The starting design was a 66-residue minibinder that laid two helices against a largely helical surface of its target, an ArsR family transcriptional regulator from Pseudomonadota.

Target sequence: MASADIAFDDAARCLAELGHPHRLQIFQLLIRAGDTGLAVGEIQRQLGIPKSTLAHHLAQLLAAGLMTQEREGRVQRCRIAAARASAFINFFVTGCEGLPGIEHLPV

Starting design: PPNFSKKQDKRAIRIAEQFDYLVEVMVEFLVREGVSPKEVERSERAFKEFGRAFKRFVKKNVIEQQ

The binder's first helix made most of the contacts. Its L22, V25, M26, F29 and L30 covered a hydrophobic patch, while Y21 and E28 made polar contacts along the edge. From the second helix, F47 and F50 rested against target F92.

Every structure here, and every gain, loss or lack of change in binding, is a computed estimate rather than a measurement. Each variant was built from and compared with the best design so far, called the parent.

## Variant 1: R42L

R42L weakened predicted binding. In the parent, this second-helix arginine lay against target L99. Leucine might seem a natural partner there, but the variant could not be placed reliably, so arginine's reach or charge may have mattered.

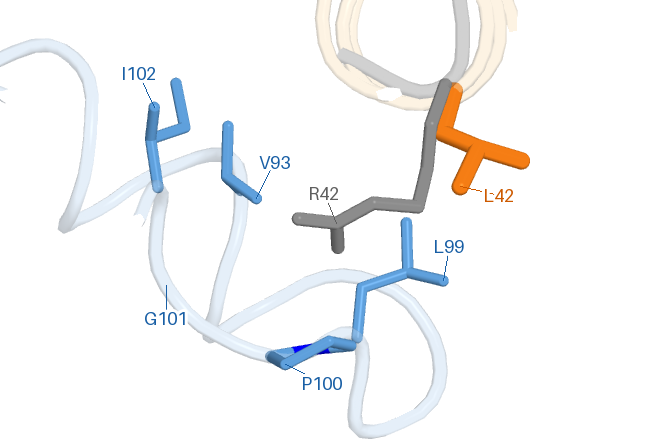
R42L near target L99, with the old side chain in gray, the new one in orange and target residues in blue. In every panel, a dashed line is a polar contact in that particular model; the text counts only contacts that most of the models share.

## Variant 2: F29M and L30I

With F29M and L30I, predicted binding was much weaker. Binder F29 had sat among target I31, I80, A82, A85 and I89, with binder L30 against target I89, I102 and L105. No dependable complex emerged. Both replacements were hydrophobic, which suggests that shape mattered at one or both positions.

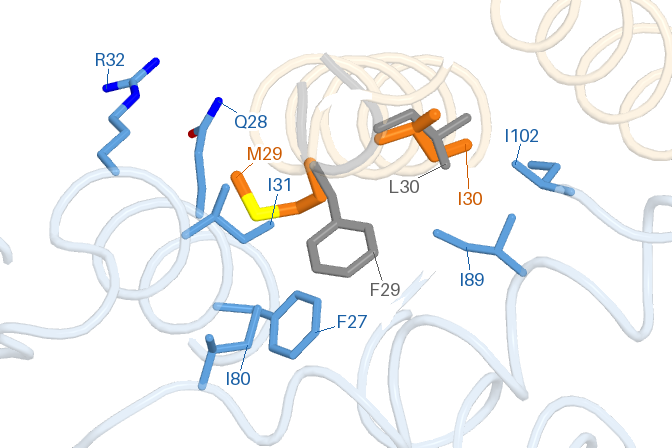
F29M and L30I overlaid on the parent's pose, near target I31, I80, I89 and I102.

## Variant 3: R42Q

R42Q gave weaker predicted binding. The binder's placement was uncertain, as was the fate of its contact with target L99. Glutamine and leucine are both neutral and shorter than arginine, so length and charge remained equally plausible explanations.

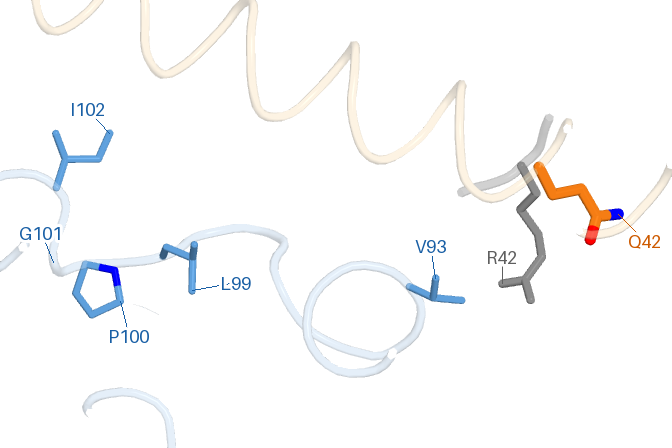
R42Q near target V93, L99 and I102.

## Variant 4: Y21H and V25W

Pairing Y21H with V25W made predicted binding far weaker. Both original residues had touched target L24 and Q28, and the tyrosine had hydrogen-bonded to Q28. Histidine may have fallen short, or tryptophan may have crowded the site, but there was no trustworthy structure to check.

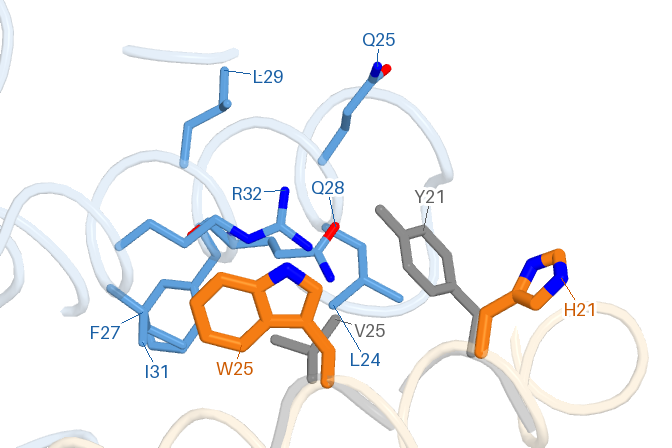
Y21H and V25W overlaid on the parent's pose, beside target L24, F27 and Q28.

## Variant 5: F19W and L30W

Predicted binding weakened sharply with F19W and L30W. Binder F19 had only grazed target L15, whereas binder L30 had nestled against target I89, I102 and L105. The variant found no convincing position, perhaps because one or both tryptophans were too bulky.

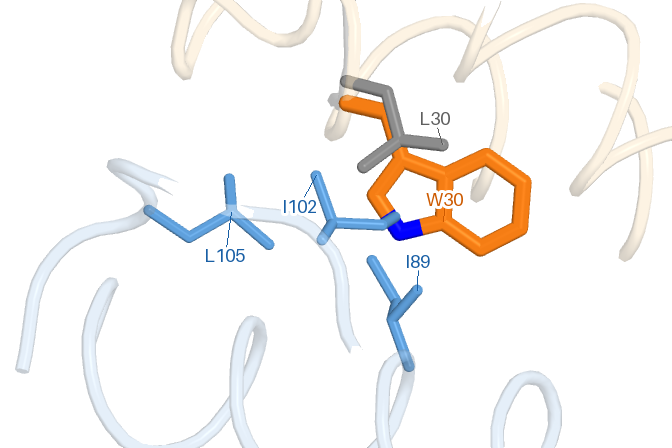
L30W overlaid on the parent's pose, with target I89, I102 and L105.

## Variant 6: Q18W

Q18W alone made predicted binding much weaker. The first-helix glutamine had lain against target G19 and P21. Packing against glycine brings a side chain close to the backbone, probably leaving little room for tryptophan, though the modelled complex was too uncertain to confirm a clash.

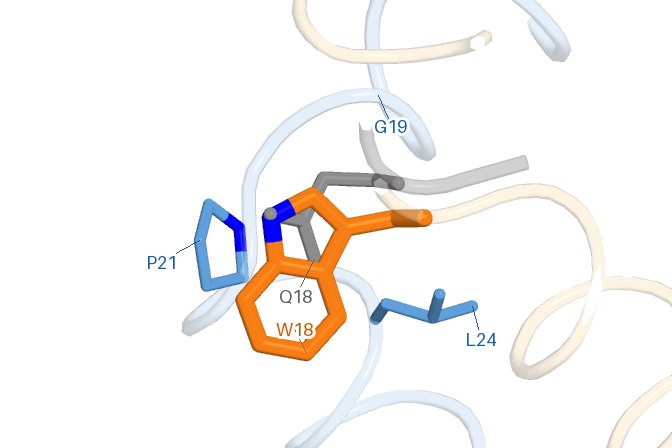
Q18W beside target G19, P21 and L24.

## Variant 7: A12K, R14M and A46K

Together, A12K, R14M and A46K made predicted binding much stronger. Binder K12 reached target V107, where alanine had made no steady contact, and binder K46 settled against target V93, which alanine had only brushed. Methionine at 14 kept arginine's contacts with target H20 and P21, though not G19.

Elsewhere, binder Q8, F50 and F54 gained contacts with target V107, L15 and I102, respectively. Binder R11 lost its salt bridge to target E17 but also escaped the like charge of target R23. Broader packing may explain the gain, although no single edit could be credited. This variant became the parent.

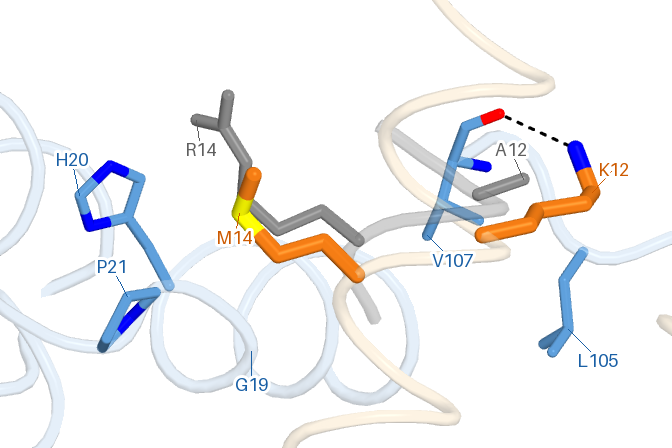
R14M and A12K with target H20, P21 and V107.

## Variant 8: F47L

F47L strengthened predicted binding and was carried forward. On the second helix, phenylalanine had met target F88 and F92; leucine met F92 and V93. The smaller side chain may have let the helices seat better. Contacts shifted on the first helix too, with target G19 passing from binder Q18 to M14, and target F27 from binder M26 to V25.

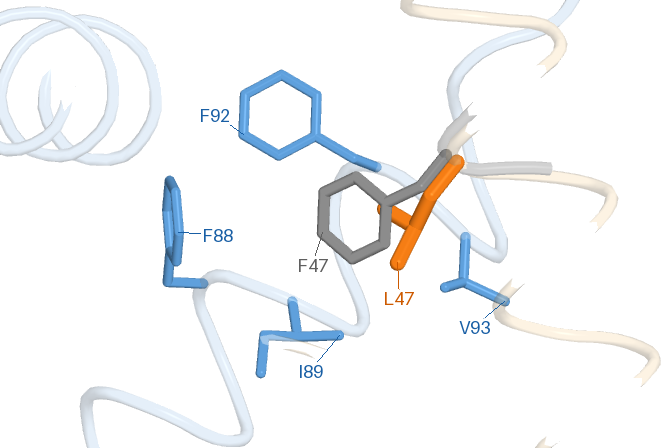
F47L among target F88, I89, F92 and V93.

## Variant 9: R11T

R11T left predicted binding about the same, and the parent was retained. Arginine had touched target V107 and hydrogen-bonded to its backbone. Threonine lost that bond but rested against both target A16 and V107, apparently an even trade.

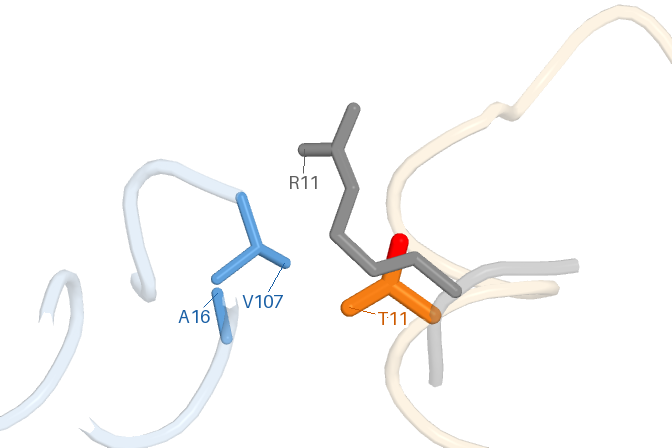
R11T beside target A16 and V107.

## Variant 10: E33F and F57V

Predicted binding was far weaker after E33F and F57V. Glutamate had only skimmed target A82, and the new F33 contacted target I31, I80 and A82. On the second helix, however, valine gave up F57's contacts with target I102 and E103. Binder F4, R11 and M14 also lost packing. These losses may have outweighed the new contacts, but neither edit was tried alone.

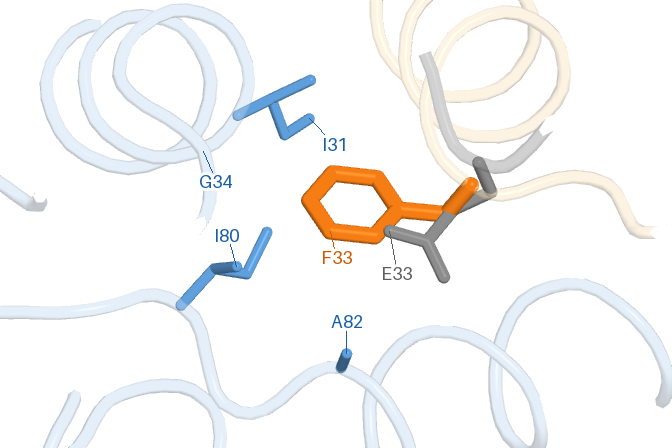
E33F near target I31, I80 and A82.

## Variant 11: R11K

R11K led to weaker predicted binding. Lysine kept the charge but scarcely reached target V107 and lost the backbone hydrogen bond. Unlike threonine, it offered no replacement packing, which may explain the difference. Binder F4 lost contact with target E103 in both variants, so that loss did not distinguish them.

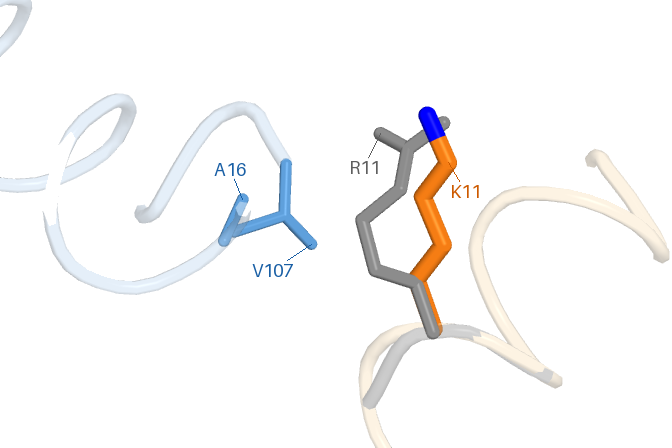
R11K beside target A16 and V107.

## Variant 12: K12W

With K12W, predicted binding was weaker. Lysine had leaned on target V107, while tryptophan merely brushed target L15. Binder R11 regained its salt bridge to target E17 but stopped packing against V107, and binder F54 parted from target I102. The ring seems to have loosened the hold on the target's C-terminal stretch.

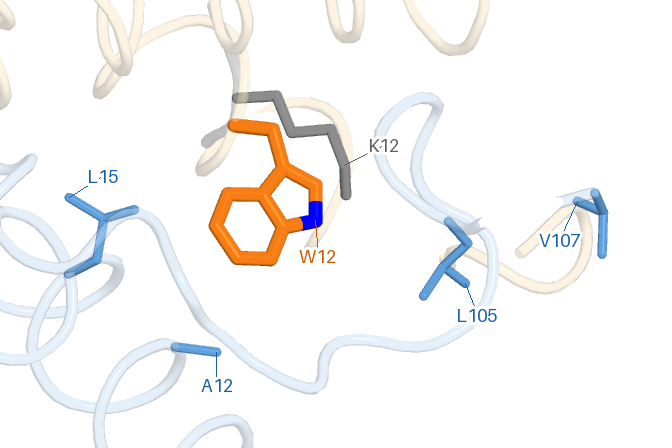
K12W with target L15, L105 and V107.

## Variant 13: D9A and F19M

D9A and F19M produced stronger predicted binding, and both passed into the new parent. Their own contacts did not explain it: position 9 had no steady partner before or after, and position 19 still only grazed target L15. The effect may have been indirect, as binder Q18 regained target G19 and binder L47 picked up target I89.

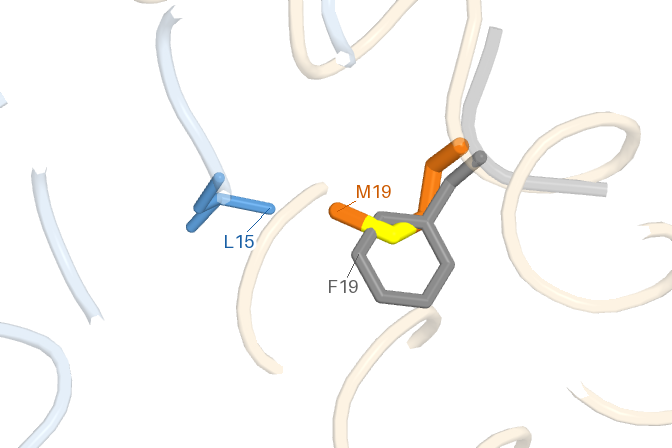
F19M near target L15.

## Variant 14: L22F, V25I and M26E

Combining L22F, V25I and M26E left predicted binding much weaker. In the parent, L22 had met target L18 and L24, binder V25 had met target L24, F27 and Q28, and binder M26 had met target F88 and I89. The variant had no reliable placement. Extra bulk, a charge buried against hydrophobic residues, or both could have been responsible.

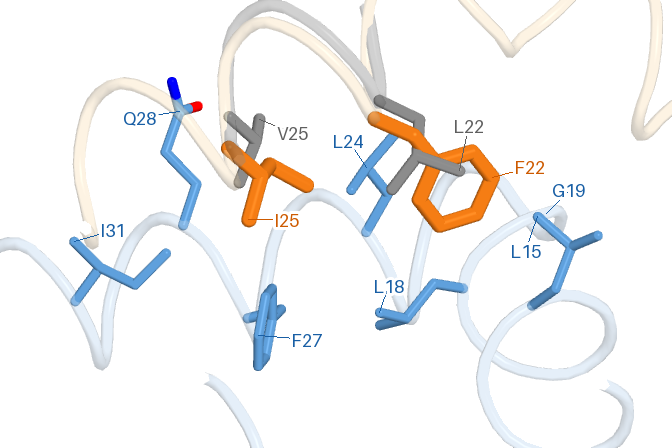
L22F and V25I overlaid on the parent's pose, near target L18, L24, F27 and Q28.

## Variant 15: Q18N

Predicted binding was essentially unchanged by Q18N, so the parent stayed. The shorter amide kept target P21 and let go of G19. Meanwhile, binder Y21 gained target Q25, and binder K46 formed a salt bridge with target E97. Position 18 seemed to tolerate shortening far better than tryptophan's bulk.

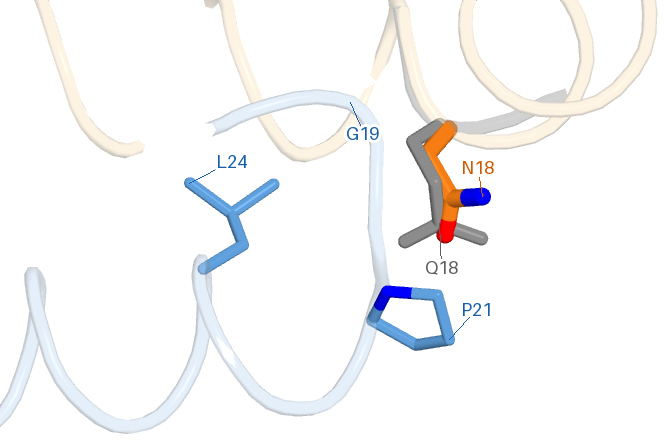
Q18N beside target G19, P21 and L24.

## Variant 16: E28W, L47I and A53L

E28W, L47I and A53L greatly weakened predicted binding. Tryptophan still lay against target R32 but lost glutamate's salt bridge to it and the hydrogen bond to target Q28. Isoleucine at 47 kept target V93 while losing I89 and F92, and position 53 stayed in only glancing contact with target I102. Either the polar or the hydrophobic losses could have been costly.

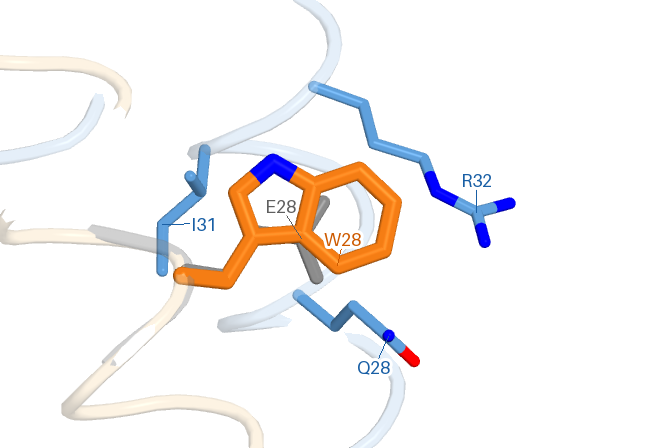
E28W with target Q28, I31 and R32.

## Variant 17: M26G, E28L and L47F

The variant carrying M26G, E28L and L47F had weaker predicted binding. Glycine gave up nearly all of methionine's contact with target F88 and I89, and it also tends to destabilize helices. Leucine at 28 exchanged the polar bonds to target Q28 and R32 for contact with I31. Phenylalanine at 47 kept only target F92. Each edit was a plausible contributor.

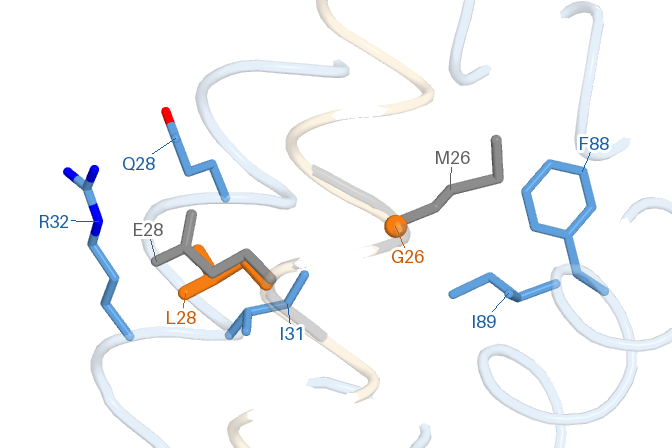
E28L and M26G near target Q28, I31, R32, F88 and I89.

## Variant 18: E33L, L47W and F57R

Predicted binding came out weaker with E33L, L47W and F57R. Tryptophan contacted target F88, I89 and F92 and hydrogen-bonded to the I89 backbone, but lost V93. Arginine at 57 kept target E103 and lost I102, while leucine at 33 hardly touched target S86. As in variant 10, removing the binder's F57 ring may have hurt, though its effect was never isolated.

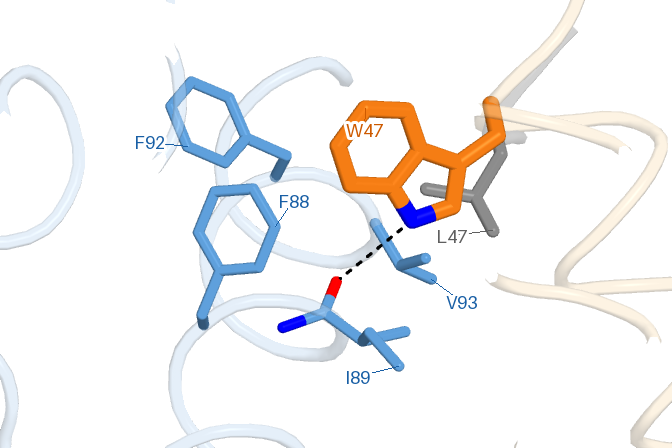
L47W among target F88, I89, F92 and V93.

## Variant 19: I15P and F29D

I15P and F29D made predicted binding far weaker. Binder I15 had touched target L15, A16 and V107, and binder F29 had filled the pocket around target I31, I80 and I89. No credible bound arrangement remained. Proline can break a helix and aspartate is costly to bury, so either could have disrupted the fit.

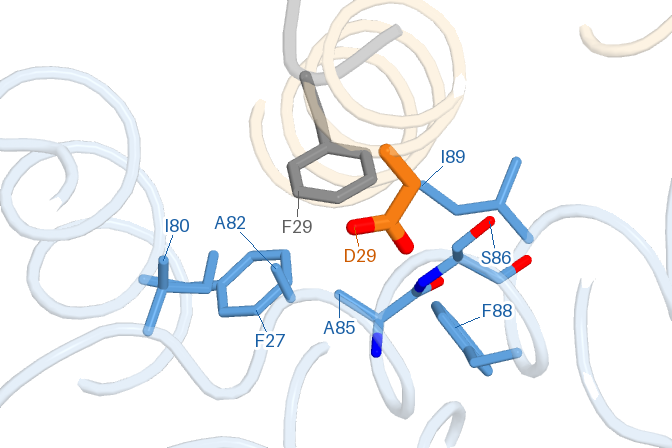
F29D overlaid on the parent's pose, among target I80, A82, A85 and I89.

## What this target wants

The best design was variant 13, with much stronger predicted binding than the start. It carried D9A, A12K, R14M, F19M, A46K and F47L.

Final design: PPNFSKKQAKRKIMIAEQMDYLVEVMVEFLVREGVSPKEVERSERKLKEFGRAFKRFVKKNVIEQQ

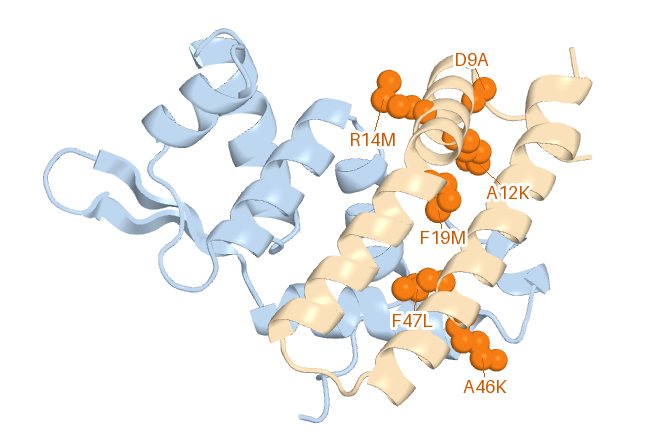
The whole final complex, with the target in pale blue, the binder in pale orange and side chains that differ from the start as orange spheres.

The predictions favored a hydrophobic stripe on the binder's first helix, formed by I15, L22, V25, M26, F29 and L30, with the F29 ring seated among target I31, I80 and I89. Beside it, binder Y21 and E28 supplied hydrogen bonds to target Q28, and E28 paired its negative charge with target R32. On the second helix, leucine was preferred to phenylalanine at 47, while aromatic F50, F54 and F57 gathered around target I102.

Toward the edges, the favored design used long side chains for packing: R11 and K12 against target V107, M14 against target H20 and P21, and K46 against target V93. Threonine served about as well at binder position 11, either amide suited 18, and arginine outperformed leucine and glutamine at 42 in the starting design.

Single edits argued against tryptophan at binder positions 12 and 18 and lysine at 11. Combined edits, where blame was less certain, argued against replacing binder E28 or F57. Above all, the predictions favored keeping the hydrophobic stripe closely fitted, without added bulk, buried charge, glycine or proline.